Designing a nanobody against an aromatic ring hydroxylase

An arginine on a short strand stood out in the largely acidic site chosen on this target, an aromatic ring hydroxylase from Spirochaetota. Helices on either side supplied aspartates and glutamates. All structures and binding effects here were computed, and experiments might tell a different story.

The target sequence: MAMASDQDIEDALYDVIDPELNMNIVDLGLVYRTHVAEGNIAEVDFTLTYPGCPLGDSIAADIVAQIKKQTDVTEVRANIVWHPPWSHEMMSENARLLMGYPI

The starting nanobody: EVQLVESGGGLVQPGGSLRLSCAASGRTDSIRTMAWFRQAPGQEREFVAGIRWRNGSTLYADSVRGRFTNSRDNSKNTLYLQMNSLRAEDTAVYYCAAASHLLLGFNGSWEDFAYWGQGTLVTVSS

A model of the two together, with the target as the first chain:
Amino acid sequence: MAMASDQDIEDALYDVIDPELNMNIVDLGLVYRTHVAEGNIAEVDFTLTYPGCPLGDSIAADIVAQIKKQTDVTEVRANIVWHPPWSHEMMSENARLLMGYPI
Amino acid sequence: EVQLVESGGGLVQPGGSLRLSCAASGRTDSIRTMAWFRQAPGQEREFVAGIRWRNGSTLYADSVRGRFTNSRDNSKNTLYLQMNSLRAEDTAVYYCAAASHLLLGFNGSWEDFAYWGQGTLVTVSS
Repeated sequence: MAMASDQDIEDALYDVIDPELNMNIVDLGLVYRTHVAEGNIAEVDFTLTYPGCPLGDSIAADIVAQIKKQTDVTEVRANIVWHPPWSHEMMSENARLLMGYPI
Repeated sequence: EVQLVESGGGLVQPGGSLRLSCAASGRTDSIRTMAWFRQAPGQEREFVAGIRWRNGSTLYADSVRGRFTNSRDNSKNTLYLQMNSLRAEDTAVYYCAAASHLLLGFNGSWEDFAYWGQGTLVTVSS
């Protein structure tokens, strides 16, 4: 069975929206690592903009749902990670411009 | 089949500046993440700065934050590192690296990068 491409995983993650910031998690810089492991398993390490954020479980569930909806992976593992701490520099150029941060 | 070639290294005094370039060629459409690493003698390679190729998301090691700026020119498939306020501890061989998947907040692991340049030496000495 052909494995899902890294592009397919990235594209699916663009549809995962942080509901507080109303922006996708890739542009927010919340996705720290993606990997398509043997067995066609998608692994995603992601973070939140601050350590008390209550949205971790809902974003993880949406990561799983979007990747399963848009790709043929057999399993999705969405892992919340906290290091390094998120900062606004991790946002995409367009997101930084929209929020008034330096490029 | 991605080839990376670094340039711009040299000898510079403390407080000085250098700009490194890394030209990518070959199957560059597969690149999702590029980064700079450095290696001083007797040390492991350490992460310096990373950038997501399509959207410009960045990350800097704490030791260089505020002094180094990562940037890219997608039309030339070239990654740049502007290094300001250089210090003796910045002396190292600087390597350009590329990965085909999204990496931003790495666990510091250089093993996630499949493609490497040959390195360019930066010496900061008075």

Residues are numbered sequentially along each chain, without an antibody numbering scheme. Mutations were always in the binder, and each variant was made from and compared with the best design so far, initially the starting nanobody.

The first variant combined R52K in CDR2 with L103F in CDR3. Arg52 had hydrogen-bonded to the backbone of target Val31, and Leu103 had rested against target Arg33. Predicted binding was essentially unchanged, and neither mutation was kept. Lysine preserved the hydrogen bond and paired with target Glu10, but binder Arg32 lost its own bridge to that glutamate, perhaps cancelling the gain. Phenylalanine only grazed the target.

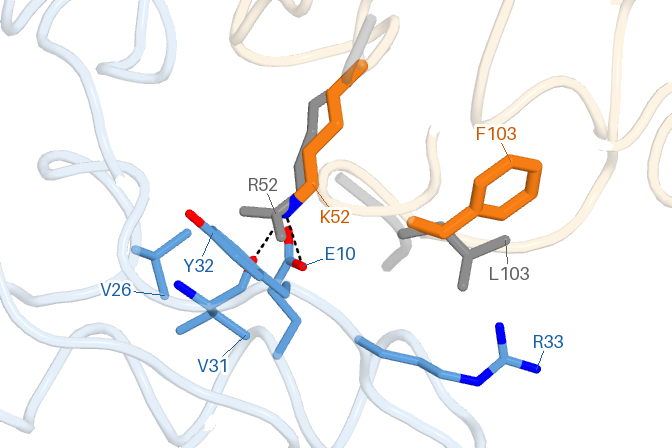
R52K and L103F near target Glu10, Val31 and Arg33, with old side chains gray, new ones orange and target residues blue. Throughout, dashed lines are the polar contacts of just the one model drawn; a bond that most other predictions lack is treated as absent in the text.

T58S and L103I altered a CDR2 threonine that brushed target Glu89, Met90 and Arg96, and the leucine against target Arg33. Again, binding was predicted to hold steady. Serine formed a backbone hydrogen bond with Glu89, while isoleucine made only faint contact, suggesting some latitude at position 103.

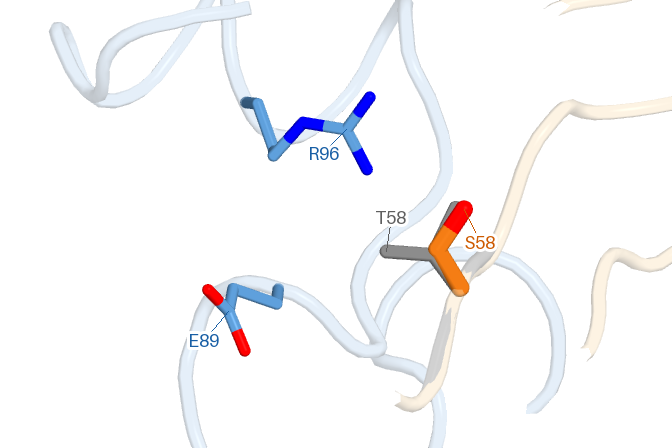
T58S beside target Glu89 and Arg96.

T58F changed the same lightly touching threonine, together with L104F in CDR3. Leu104 had packed against target Gly29 and Met90 and bonded backbone to backbone with target Tyr32. The pair was predicted to diminish binding greatly. Phe58 lay against Glu89 and Arg96, while Phe104 kept the backbone bond but lost the packing. Either ring may have been too bulky.

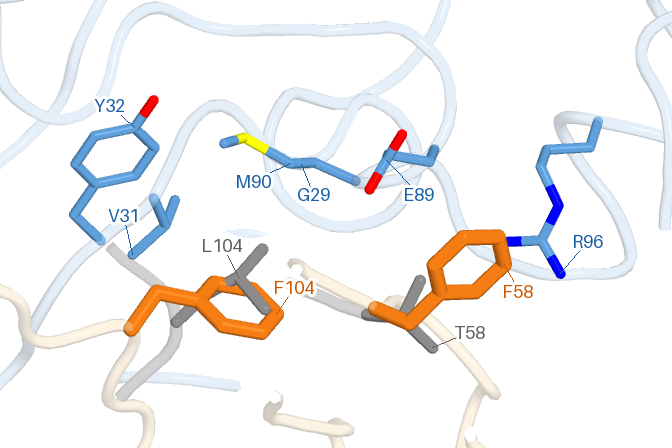
L104F and T58F among target Gly29, Tyr32, Glu89, Met90 and Arg96.

D112G removed the CDR3 aspartate that formed a salt bridge with target Arg33. The model predicted diminished binding. Glycine made no lasting contact, so the likely cost was leaving that arginine without its countercharge.

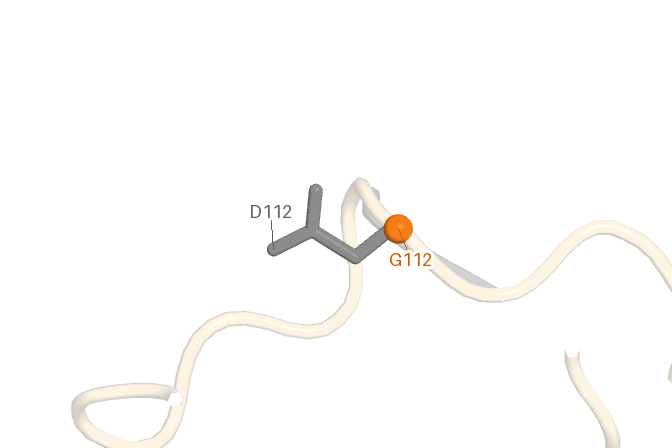
D112G, with the old binder laid onto the new pose and no target residue close enough to draw.

L102S replaced a CDR3 leucine that packed against target Glu10 and Thr34 and hydrogen-bonded to Thr34 through its own backbone. This was predicted to diminish binding. Serine retained the backbone-to-backbone bond but none of the packing, and binder Asp112 lost its salt bridge. The leucine's nonpolar bulk probably helped seat the loop.

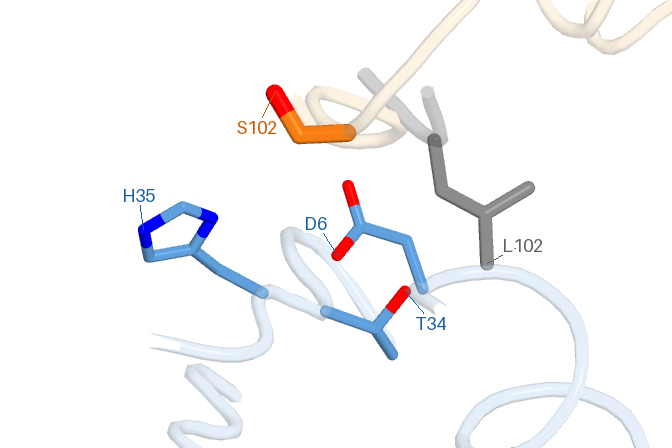
L102S near target Asp6, Thr34 and His35, with the old binder laid onto the new pose.

L59F and L102Q changed the CDR2 leucine lying on target Met90 and the leucine against target Glu10 and Thr34. A large drop in binding was predicted. The model could not place this binder reliably, leaving no contacts to interpret.

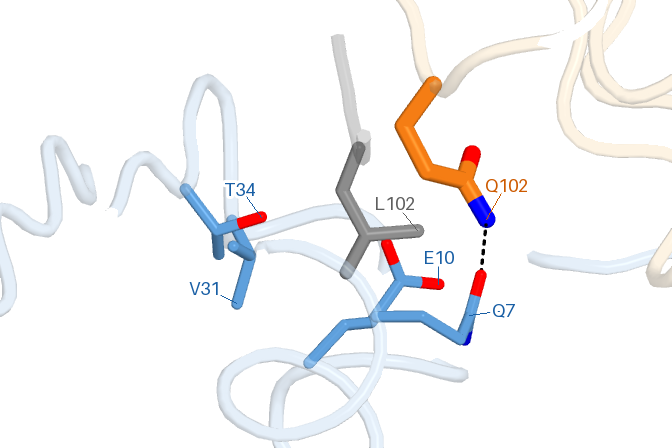
L102Q near target Gln7, Glu10, Val31 and Thr34.

H101N exchanged a CDR3 histidine that leaned on target Asp6. Predicted binding diminished. Asparagine scarcely reached Asp6, and neighboring binder Leu102 lost part of its hold on target Thr34, so the ring may have braced this stretch.

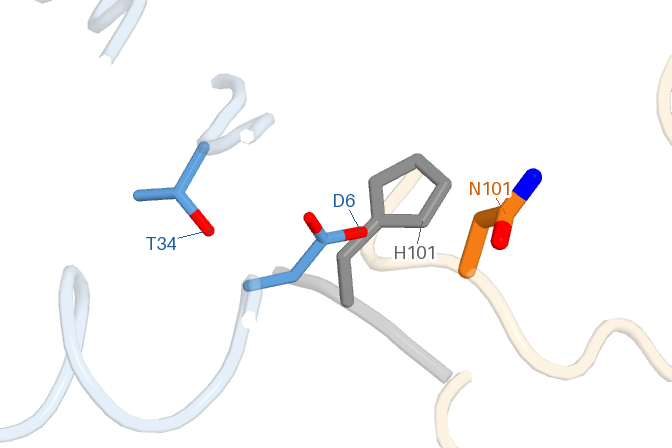
H101N beside target Asp6 and Thr34.

L102D and D112I replaced the leucine against target Glu10 and Thr34 and the partner of target Arg33. Together they were predicted to diminish binding sharply. No trustworthy pose emerged. Putting a carboxylate near Glu10 while removing the one beside Arg33 plausibly hurt on both counts.

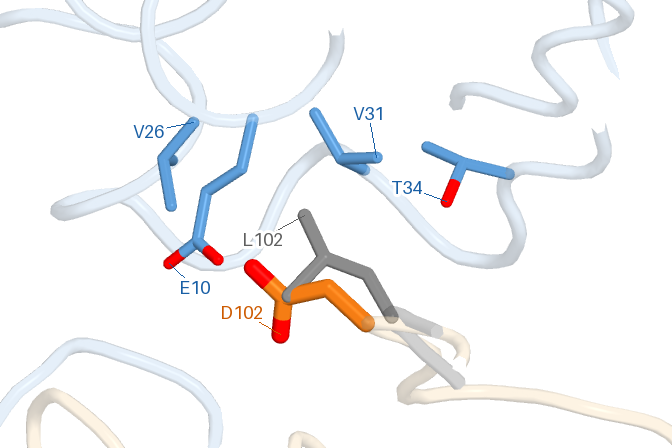
L102D near target Glu10, Val31 and Thr34, with the variant laid onto the earlier design's pose.

N55T altered a CDR2 asparagine that hydrogen-bonded to target Tyr14, touched target Ser92 and made a backbone bond with target Glu93. The prediction was for diminished binding. Threonine kept the latter two contacts but lost Tyr14, perhaps because it lacked the amide's reach.

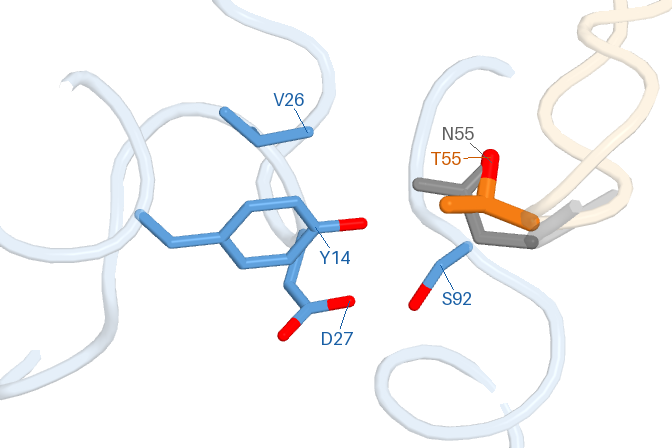
N55T among target Tyr14, Val26, Asp27 and Ser92.

S57F replaced a CDR2 serine that hydrogen-bonded to the backbone of target Met90 and Ser92. Binding was predicted to diminish. The ring settled against target Glu89 and Met90, but those hydrogen bonds vanished and the binder shifted, suggesting too little room for a large side chain.

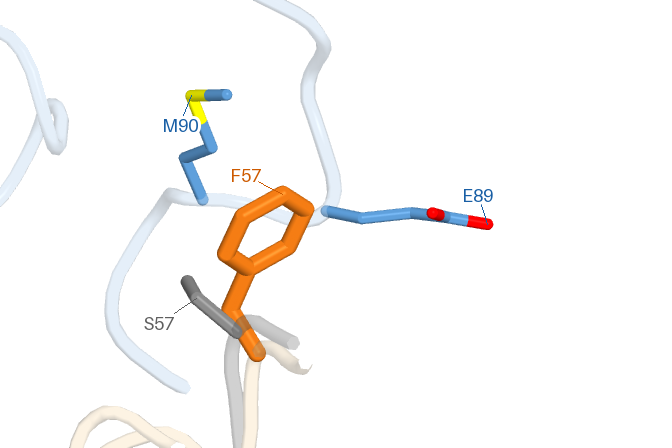
S57F beside target Glu89 and Met90, with the old binder laid onto the new pose.

R32Y changed the CDR1 arginine that packed and hydrogen-bonded with target Gln7 and formed a salt bridge with target Glu10. It was predicted to diminish binding. Tyrosine preserved the Gln7 contacts, and binder Arg52 took over Glu10, but the bridge to target Arg33 disappeared. A positive charge seemed to suit this position near the acidic helix.

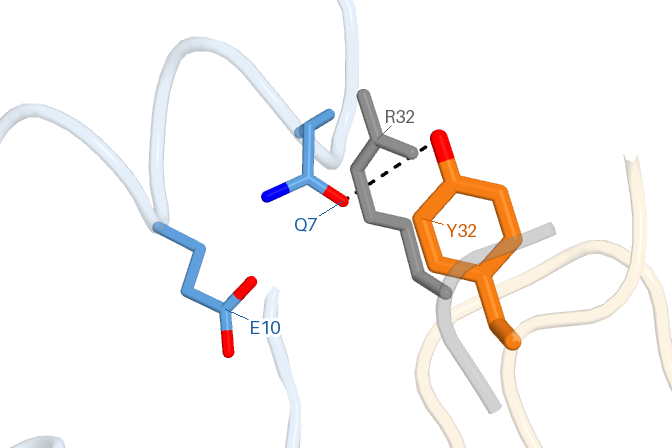
R32Y beside target Gln7 and Glu10.

T58V swapped a hydroxyl for a methyl group on the threonine skirting target Glu89, Met90 and Arg96. This diminished predicted binding. Valine gained packing and a backbone bond with Glu89, while contacts with target Gln7 and Tyr14 were lost elsewhere. Taken with the serine and phenylalanine variants, this suggested a preference for a small polar residue.

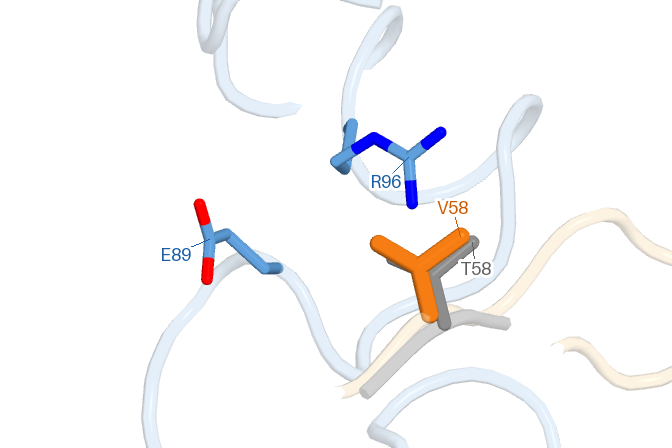
T58V beside target Glu89 and Arg96.

R54N and N55V changed adjacent CDR2 residues, an arginine with no stable contact and the asparagine bonded to target Tyr14. Binding was predicted to diminish greatly. Asn54 found no partner, and Val55, like threonine before it, kept target Ser92 and Glu93 but missed Tyr14. Losing a positive charge near an acidic surface may have added to the cost.

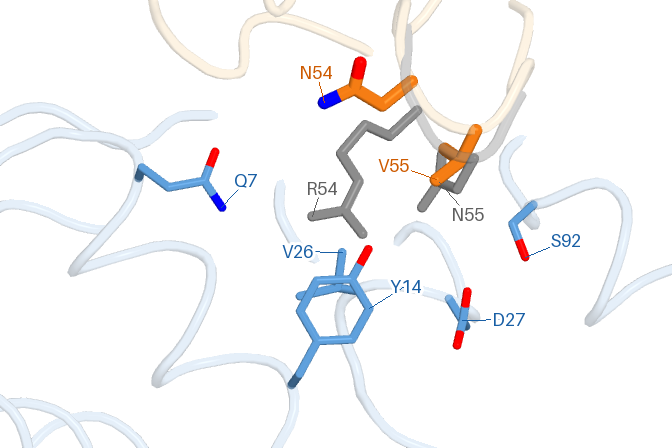
N55V and R54N near target Gln7, Tyr14, Asp27 and Ser92.

S100T and N107D altered two CDR3 residues, a serine hydrogen-bonded to target Asp6 and an asparagine that grazed target His83. The pair was predicted to boost binding greatly, and this variant became the best design so far. Thr100 only brushed Asp6 and Asp107 had no steady partner, so their own contacts did not explain the gain, and neither could be credited alone. Elsewhere, binder Arg52 gained a bond to the backbone of target Tyr32 and binder Leu104 reached target Pro84, hinting that the loops had resettled.

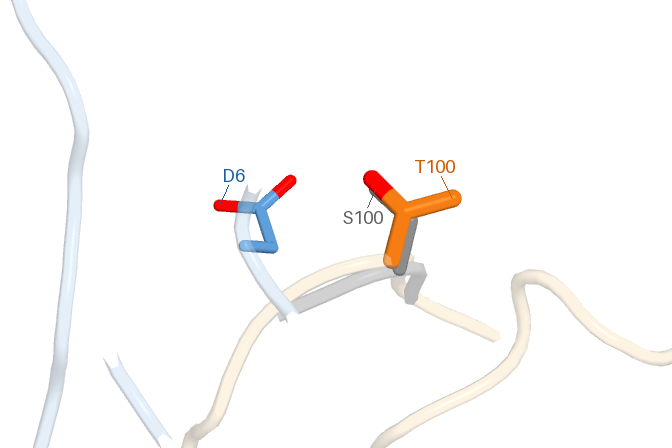
S100T beside target Asp6.

On this new background, L59K and L102R replaced the leucine on target Met90 and the leucine now against target Glu10, Val31 and Thr34. Predicted binding diminished steeply. The model found no dependable arrangement for the complex. Although positive charges might seem suited to an acidic site, these positions probably needed nonpolar packing.

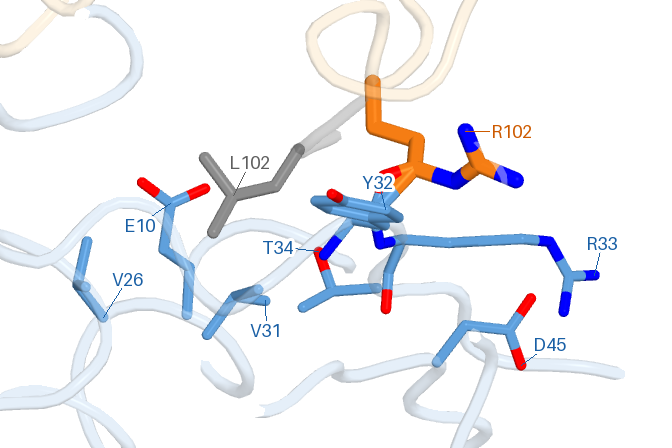
L102R among target Glu10, Val31, Arg33 and Thr34.

F106G removed a CDR3 ring that lay against target Pro84. This was predicted to boost binding, and it was carried forward alongside S100T and N107D. Glycine had no lasting contact, so the contacts offered no explanation. Less bulk or a freer backbone may have eased the loop's fit.

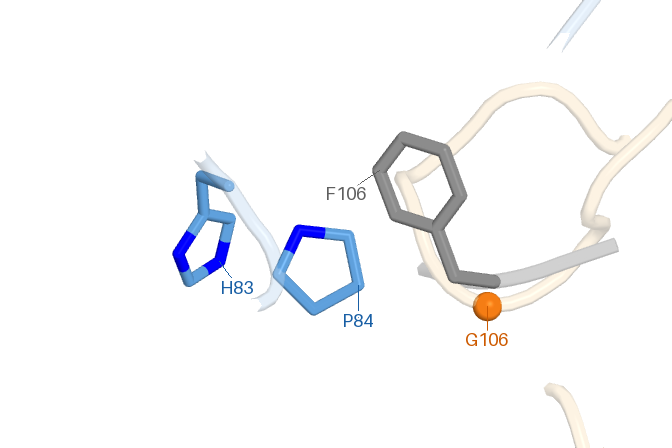
F106G near target His83 and Pro84.

S57G removed the serine side chain that by then hydrogen-bonded only to the backbone of target Met90. Predicted binding stayed about level, and the mutation was not kept. Glycine sat loosely along target Glu89 to Ser92, while binder Arg54 lost contacts it had acquired with target Asp11 and Tyr14. Given the phenylalanine result, small size seemed to matter more than the hydroxyl.

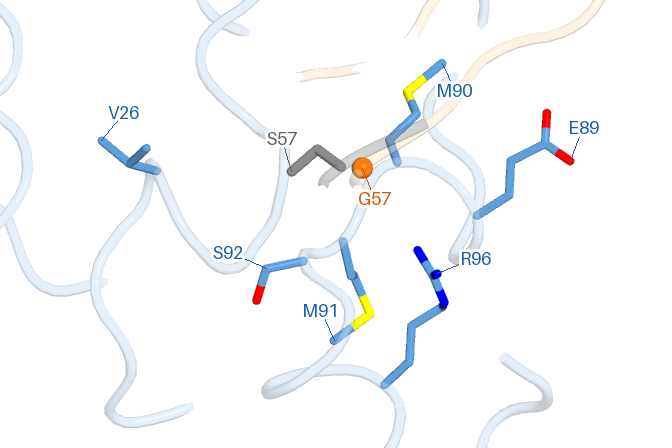
S57G beside target Glu89, Met90, Met91 and Ser92.

S30I and R52L changed a CDR1 serine with no stable contact and the arginine bonded to the backbone of target Val31 and Tyr32. No appreciable change in binding was predicted, and neither was adopted. Ile30 found no partner and Leu52 only skimmed target Val26. New hydrogen bonds from binder Asn55 to target Val26 and Asp27 may have offset the loss.

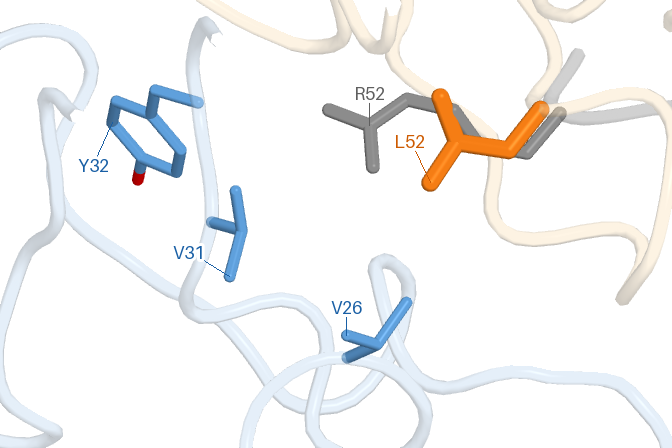
R52L near target Val26, Val31 and Tyr32.

The best design overall carried S100T, F106G and N107D. It was predicted to bind far better than the starting nanobody, with a confidently modelled interface.

Its sequence: EVQLVESGGGLVQPGGSLRLSCAASGRTDSIRTMAWFRQAPGQEREFVAGIRWRNGSTLYADSVRGRFTNSRDNSKNTLYLQMNSLRAEDTAVYYCAAATHLLLGGDGSWEDFAYWGQGTLVTVSS

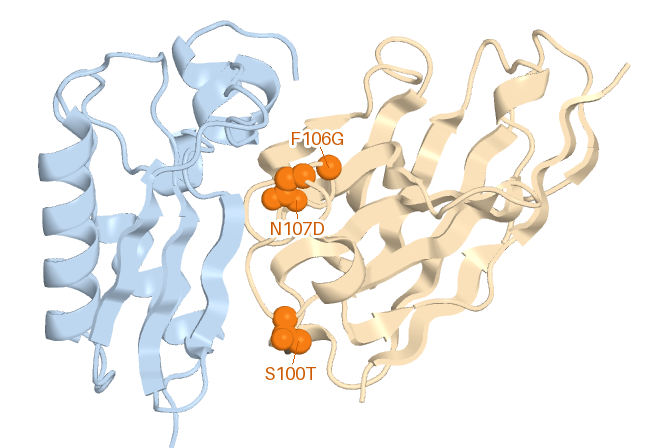
The final complex, with the target pale blue, the binder pale orange and side chains that differ from the start as orange spheres.

For this target, the predictions favored a CDR3 whose backbone paired with the target strand at Tyr32 and Thr34, with histidine at binder position 101, leucine at 102 and probably leucine at 104. Around it they favored matched charges, with binder Asp112 facing target Arg33 and binder Arg32 facing target Glu10. Binder Arg54, Arg65 and Arg72 also paired with target Asp11, Glu89 and Glu93, respectively, though none was tested alone. In CDR2, the preference was for asparagine at 55, a small residue at 57, a small polar one at 58 and, tentatively, leucine at 59 against target Met90. Binder positions 52 and 103 appeared more forgiving.

The predictions argued against polar or charged replacements for binder Leu102, aromatic bulk at 57 and possibly 58, and removing the charge at 32 or 112. They favored threonine at 100 together with aspartate at 107, and glycine at 106, although none of these three made a substantial contact of its own.